# Mutating a minibinder against a Bacteroidota DUF2931 family protein

Target, a DUF2931 family protein from Bacteroidota: MTRLFLLIILFIGQTSFGQSDTSFGKPIFWYRVSDPWAMFMGAEGPPFILYDNGKVLFWKGGGYNVTHLDESEKQELIDELNLRDTLFQKSRFYNATNPDPDGEIMATDNPSYSVFVRLDTMVRVSVYGYISSRDYRKRFPSQVLKIHDFVLNFDADRYTKWIPDKIEVMLSDYSHSPDTPIQWPTDWPNLNSPDTRKQEGYVTSIFLDKKHFSQLTKLIKKRREKQAFEINGKKYFIGYRFPIPGLY

Starting binder: MEKDSDVKAKIEILEKSDDKITLKATYTNEKGREAVFEKTFDLRKSRASGYQGATYEDLAFDILESNMDEIQKKLGIKILSNVEIDFDEE

All structures and binding effects here are computed rather than measured, so they may be mistaken.

## 1. M1I/F61Q

M1I/F61Q on the binder: predicted binding down vs. the running best, the starting design. Originally, binder F61 in helix 1 nestles among target R92, F93, R124 and S126, while M1 rests on target Y94 and P141. The mutant cannot be placed reliably. Losing the aromatic ring is a plausible cause, though M1I may contribute.

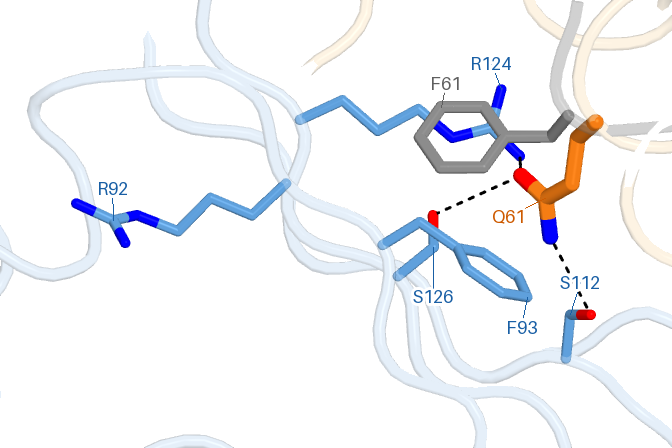
F61Q beside target R92, F93, R124 and S126, with the old side chain gray, the new one orange and target residues blue. These views use one predicted model apiece and draw its polar contacts as dashes; some don't hold up in repeat predictions, and the text doesn't count them.

## 2. R47K/D58E

If R47K/D58E is tested, it should come out about level with the running best. Binder loop position 47 makes no lasting contact either way. In helix 1, D58E gives up salt bridges to target R32 and R124, but the binder shifts and its E65 pairs with R124, perhaps compensating.

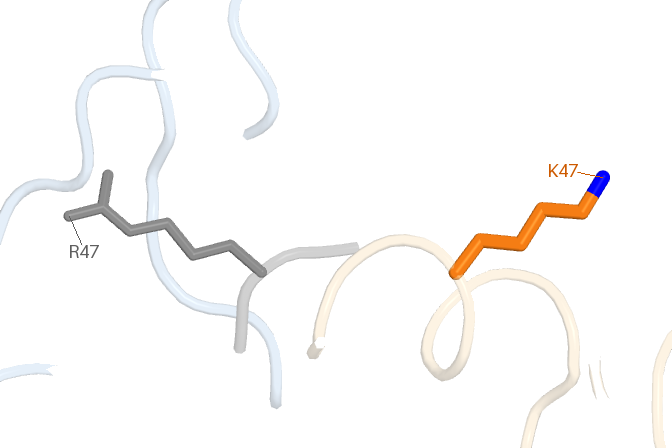
R47K, with the old binder overlaid on the new pose and no target residue near enough to draw.

## 3. D18E/F61W

Note on D18E/F61W: predicted binding goes down. Binder loop residue D18 only grazes target E200 and G201, and the mutant has no dependable docking. I suspect tryptophan is too bulky for the phenylalanine's site.

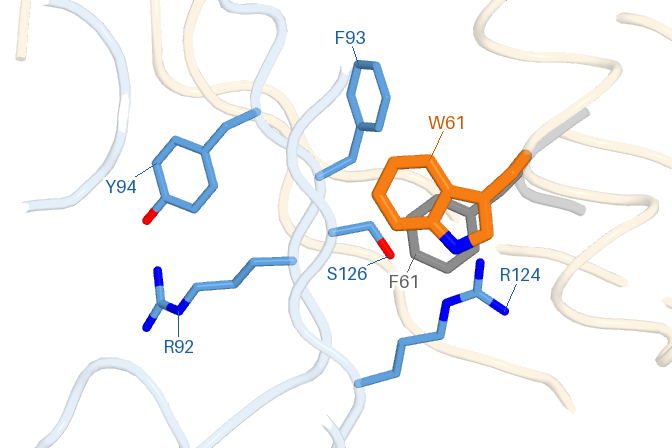
F61W overlaid on the earlier pose, near target R92, F93, Y94, R124 and S126.

## 4. E57Q/N82V

When E57Q/N82V is introduced, the modelled complex is much tighter. Where binder E57 in helix 1 merely brushes target R124, Q57 lies against target M122 and R124 and hydrogen-bonds to S91 and the M122 backbone. An amide can donate hydrogen bonds that a carboxylate cannot, which may help. In strand 4, V82 keeps the contact with target Y94 and suits a β-strand. Both mutations carry forward.

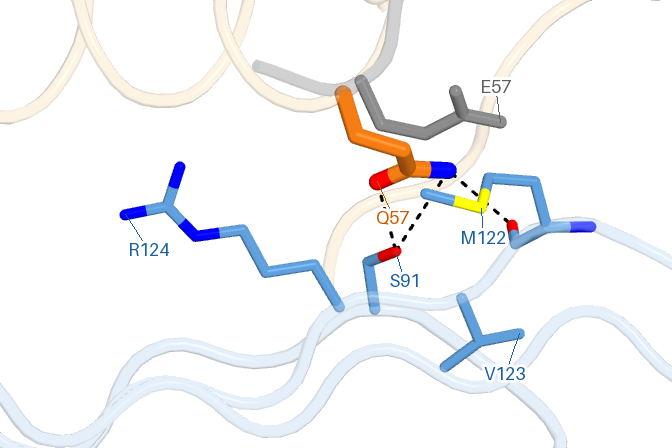
E57Q near target S91, M122 and R124, with the old binder overlaid on the new pose.

## 5. F61D/I85V

Variant F61D/I85V is predicted to be strongly affinity-lowering, and its position on the target is uncertain. Aspartate puts a small charged group where a ring covers target F93, probably a poor trade despite the nearby arginines. I85V also trims a strand 4 side chain touching target S91.

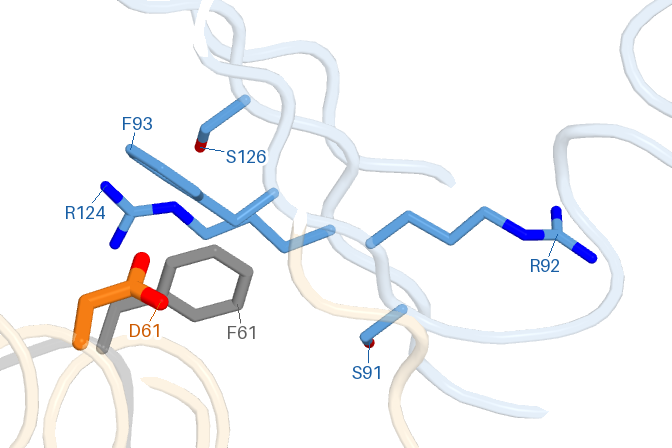
F61D overlaid on the earlier pose, near target R92, F93 and R124.

## 6. K3H/D69S

K3H/D69S on the binder: predicted binding up vs. the running best. Unlike K3, loop residue H3 lightly touches target T86, R92 and Y94. Helix position 69 has no stable contact before or after. The binder shifts, bringing its K45 against target Y202, but these contacts don't clearly explain the gain. Both mutations stay.

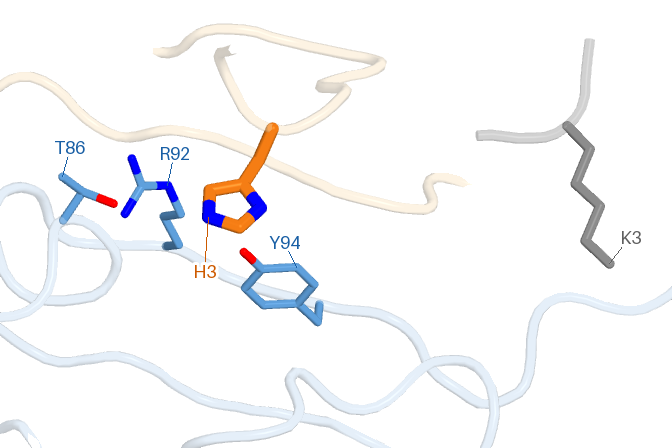
K3H near target T86, R92 and Y94, with the old binder overlaid on the new pose.

## 7. H3S/R44M/L64D

If H3S/R44M/L64D is tested, it should come out far behind the running best. No trustworthy complex emerges. Binder L64 in helix 1 leans on target F93, where burying a charge is probably costly. Replacing H3, or R44 with its contact to target Y202, could matter too.

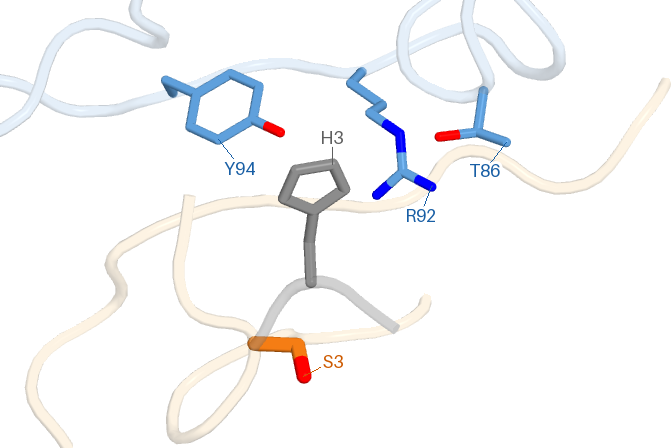
H3S near target T86, R92 and Y94.

## 8. Q52L/L64A/E84Q

Note on Q52L/L64A/E84Q: predicted binding drops sharply. In a binder loop, Q52L loses contact with target R32 and a hydrogen bond to the target's E44 backbone. A64 still reaches target F93, with less hydrophobic surface to offer. In strand 4, E84Q loses contact with target K90 and the salt bridge to R92. Any of these could contribute.

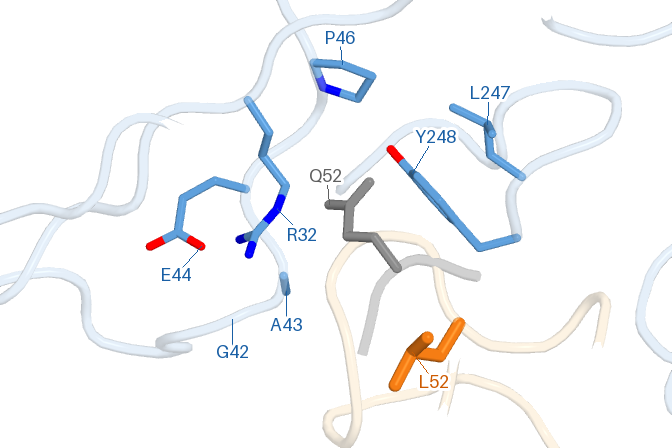
Q52L near target R32, E44, L247 and Y248.

## 9. K45A/S81D

When K45A/S81D is introduced, the modelled complex is about as tight as the running best. K45A loosens a binder loop's hold on target G201 and Y202. S81D drops a hydrogen bond to target N98 but keeps the backbone pairing with N95. Neither original side chain seems essential, and the running best stands.

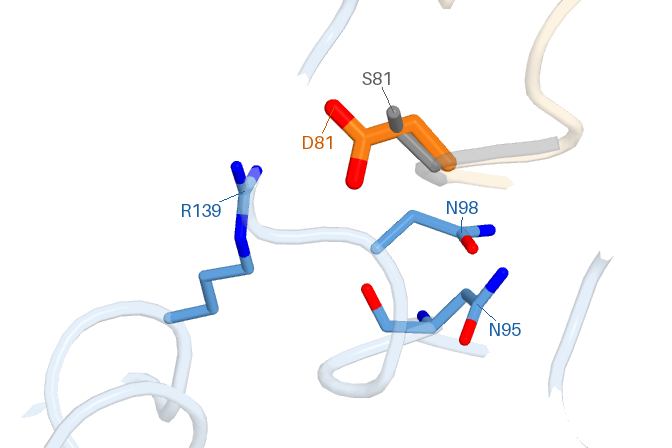
S81D near target N95, N98 and R139.

## 10. S5N/R47G/I85M

Variant S5N/R47G/I85M is predicted to be affinity-enhancing. Binder N5 remains without steady contact, G47 now skims target R241, and M85 keeps isoleucine's packing and backbone bond with target S91. The benefit may be indirect: in the shifted pose, binder A48 trades target R197 for F40, and binder E84 adds a salt bridge to target K90 and packing against R92. All three mutations carry forward.

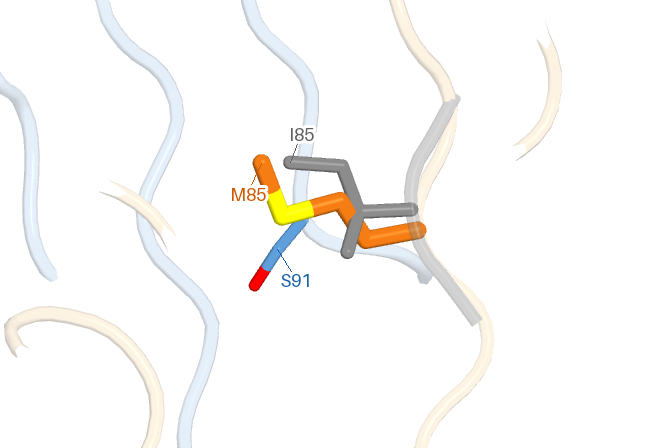
I85M beside target S91.

## 11. L64F/M85R

L64F/M85R on the binder: predicted binding far down vs. the running best. With no reliable placement, the cause is a guess. Phenylalanine may crowd target F93 where leucine fits, and arginine beside target S91 may be repelled by K90 and R92.

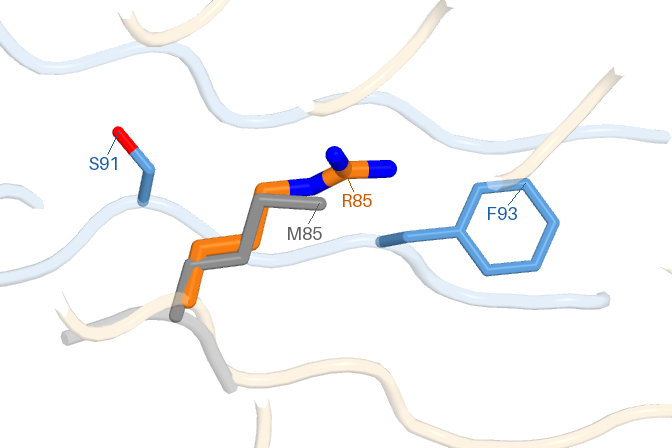
M85R overlaid on the earlier pose, near target S91 and F93.

## 12. F61W/K78Q

If F61W/K78Q is tested, it should land far behind the running best. Binder W61 keeps phenylalanine's partners, but Q57 loses its packing against target M122 and R124, and D58 its salt bridge to target R32. The larger ring may displace these neighbors. In the loop, K78Q also sacrifices a hydrogen bond to the target's D102 backbone and contact with E104.

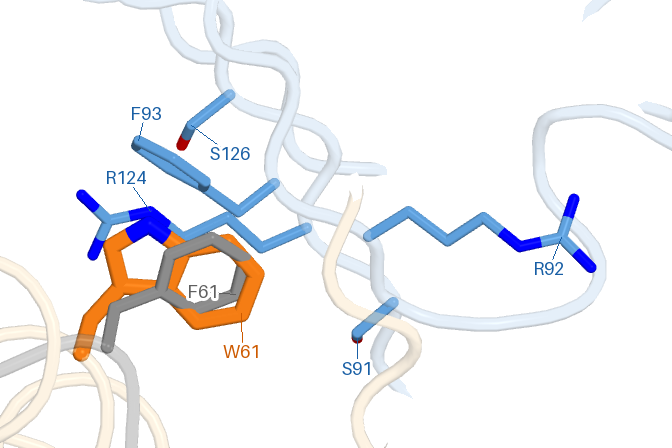
F61W among target R92, F93, R124 and S126.

## 13. L43I/E84D

Note on L43I/E84D: predicted binding stays roughly put. The shorter D84 keeps the salt bridge to target R92 but loses K90. Binder I43 now grazes target Q199, and the shifted loop gains backbone hydrogen bonds to target Q199 and Y202, possibly offsetting losses elsewhere. Neither mutation is kept.

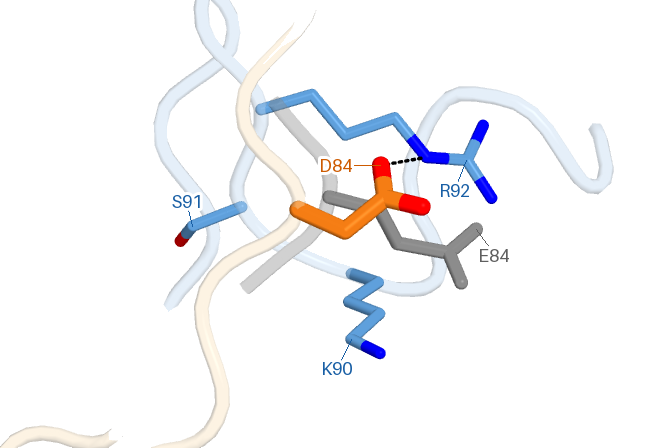
E84D near target K90, S91 and R92.

## 14. E84V/F87T

When E84V/F87T is introduced, the modelled complex is weaker. Binder V84 cannot form the salt bridges to target K90 and R92 and instead pairs its backbone with target S91, with which binder position 87 loses contact. Target N95 switches backbone partners from binder S81 to L80, suggesting that the strand slips out of register.

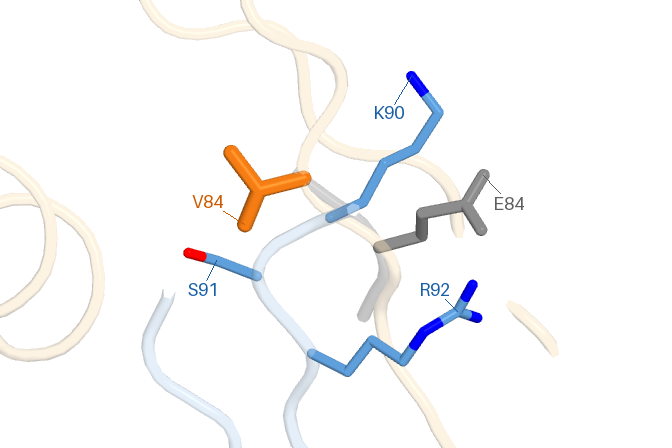
E84V near target K90, S91 and R92.

## 15. S69D/L80F

Variant S69D/L80F is predicted to be affinity-lowering. L80F costs the binder loop a backbone hydrogen bond to target N95, perhaps because the ring moves the chain. The restored D69 only brushes target M106. A preference for serine would fit mutant 6 too, but neither mutant isolates it.

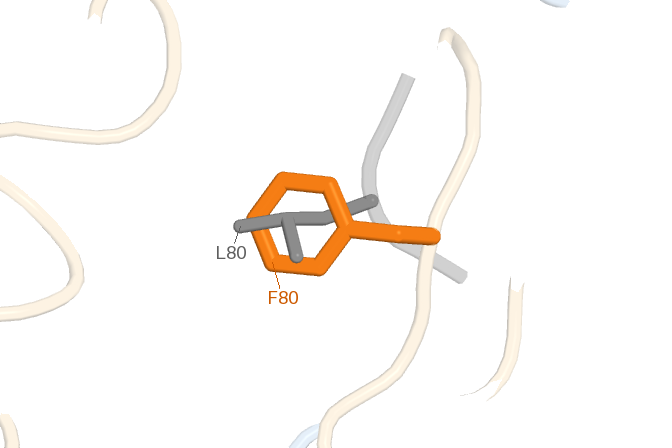
L80F, with no target residue near enough to draw.

## 16. G53P/A54V/F61M

G53P/A54V/F61M on the binder: predicted binding down vs. the running best. Contacts at loop positions 53 and 54 hardly change, though proline restricts the backbone. M61 holds target F93 and R124 but loses R92 and S126, and binder D58 loses its bridge to target R32. A flexible chain seems to fill this site less well than a flat ring.

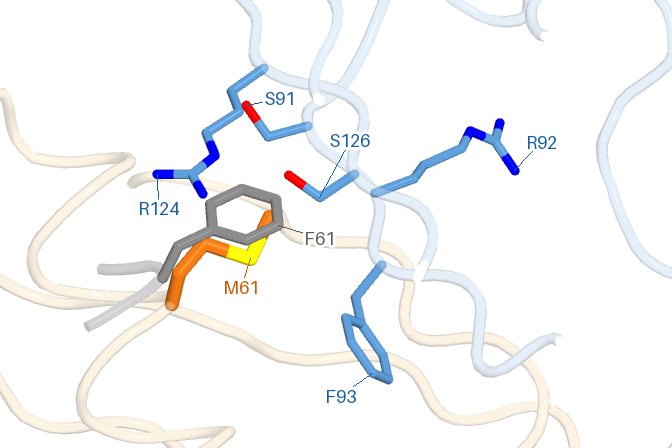
F61M among target R92, F93, R124 and S126.

## 17. D58S/K78E

If D58S/K78E is tested, it should come out far behind the running best. D58S exchanges salt bridges to target R32 and R124 for a backbone hydrogen bond to R124. K78E loses the contacts with target D102 and E104, plausibly because that acidic loop repels glutamate. Both mutations remove a charge that complements the target.

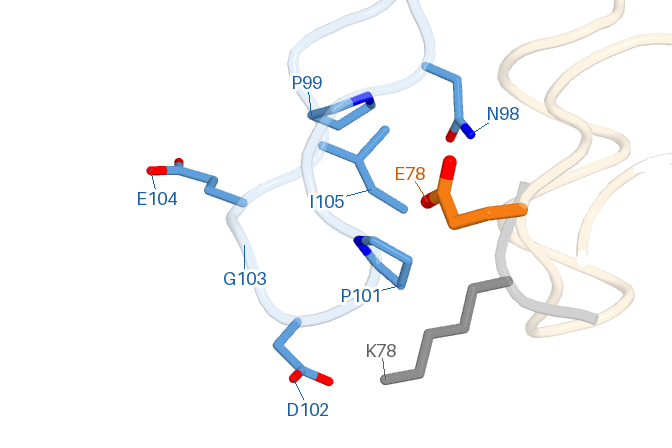
K78E near target N98, D102, E104 and I105.

## What this target wants from a binder

The overall best is mutant 10, which carries K3H/S5N/R47G/E57Q/D69S/N82V/I85M and is predicted to bind far better than the start, with a confidently modelled interface.

Final binder: MEHDNDVKAKIEILEKSDDKITLKATYTNEKGREAVFEKTFDLRKSGASGYQGATYQDLAFDILESNMSEIQKKLGIKILSVVEMDFDEE

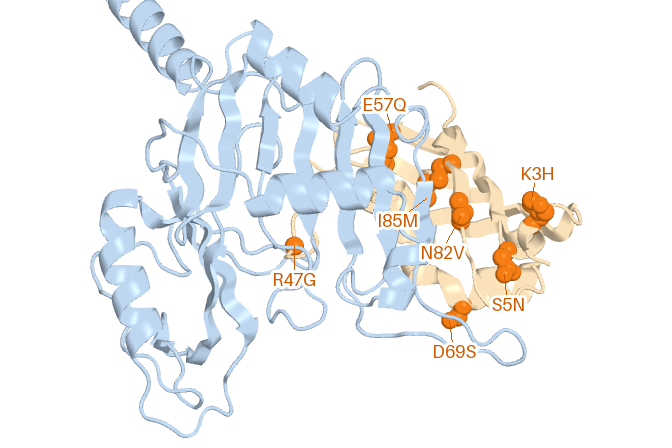
The final complex, with the target pale blue, the binder pale orange and side chains that differ from the start as orange spheres.

No mutation is tried alone, so individual preferences are inferences. The predictions favor hydrophobic cover for target F93 from binder F61, L64, M68 and V83. Fit seems important, since every mutant replacing F61 or L64 falls behind. Alongside, the binder backbone at 81, 83 and 85 pairs with target N95, F93 and S91, and binder V82 rests on target Y94.

Around this core, the predictions favor complementary polar groups on the binder: glutamine at 57 for the target's M122 backbone, an acid at 58 facing target R32 and R124, an acid at 84 for target R92, and lysine at 78 by target D102 and E104. Either aspartate or glutamate appears tolerated at 58 and 84.

The predictions argue against resizing F61 or L64 or making them polar, removing those complementary charges, putting arginine at binder position 85, or disturbing the strand pairing.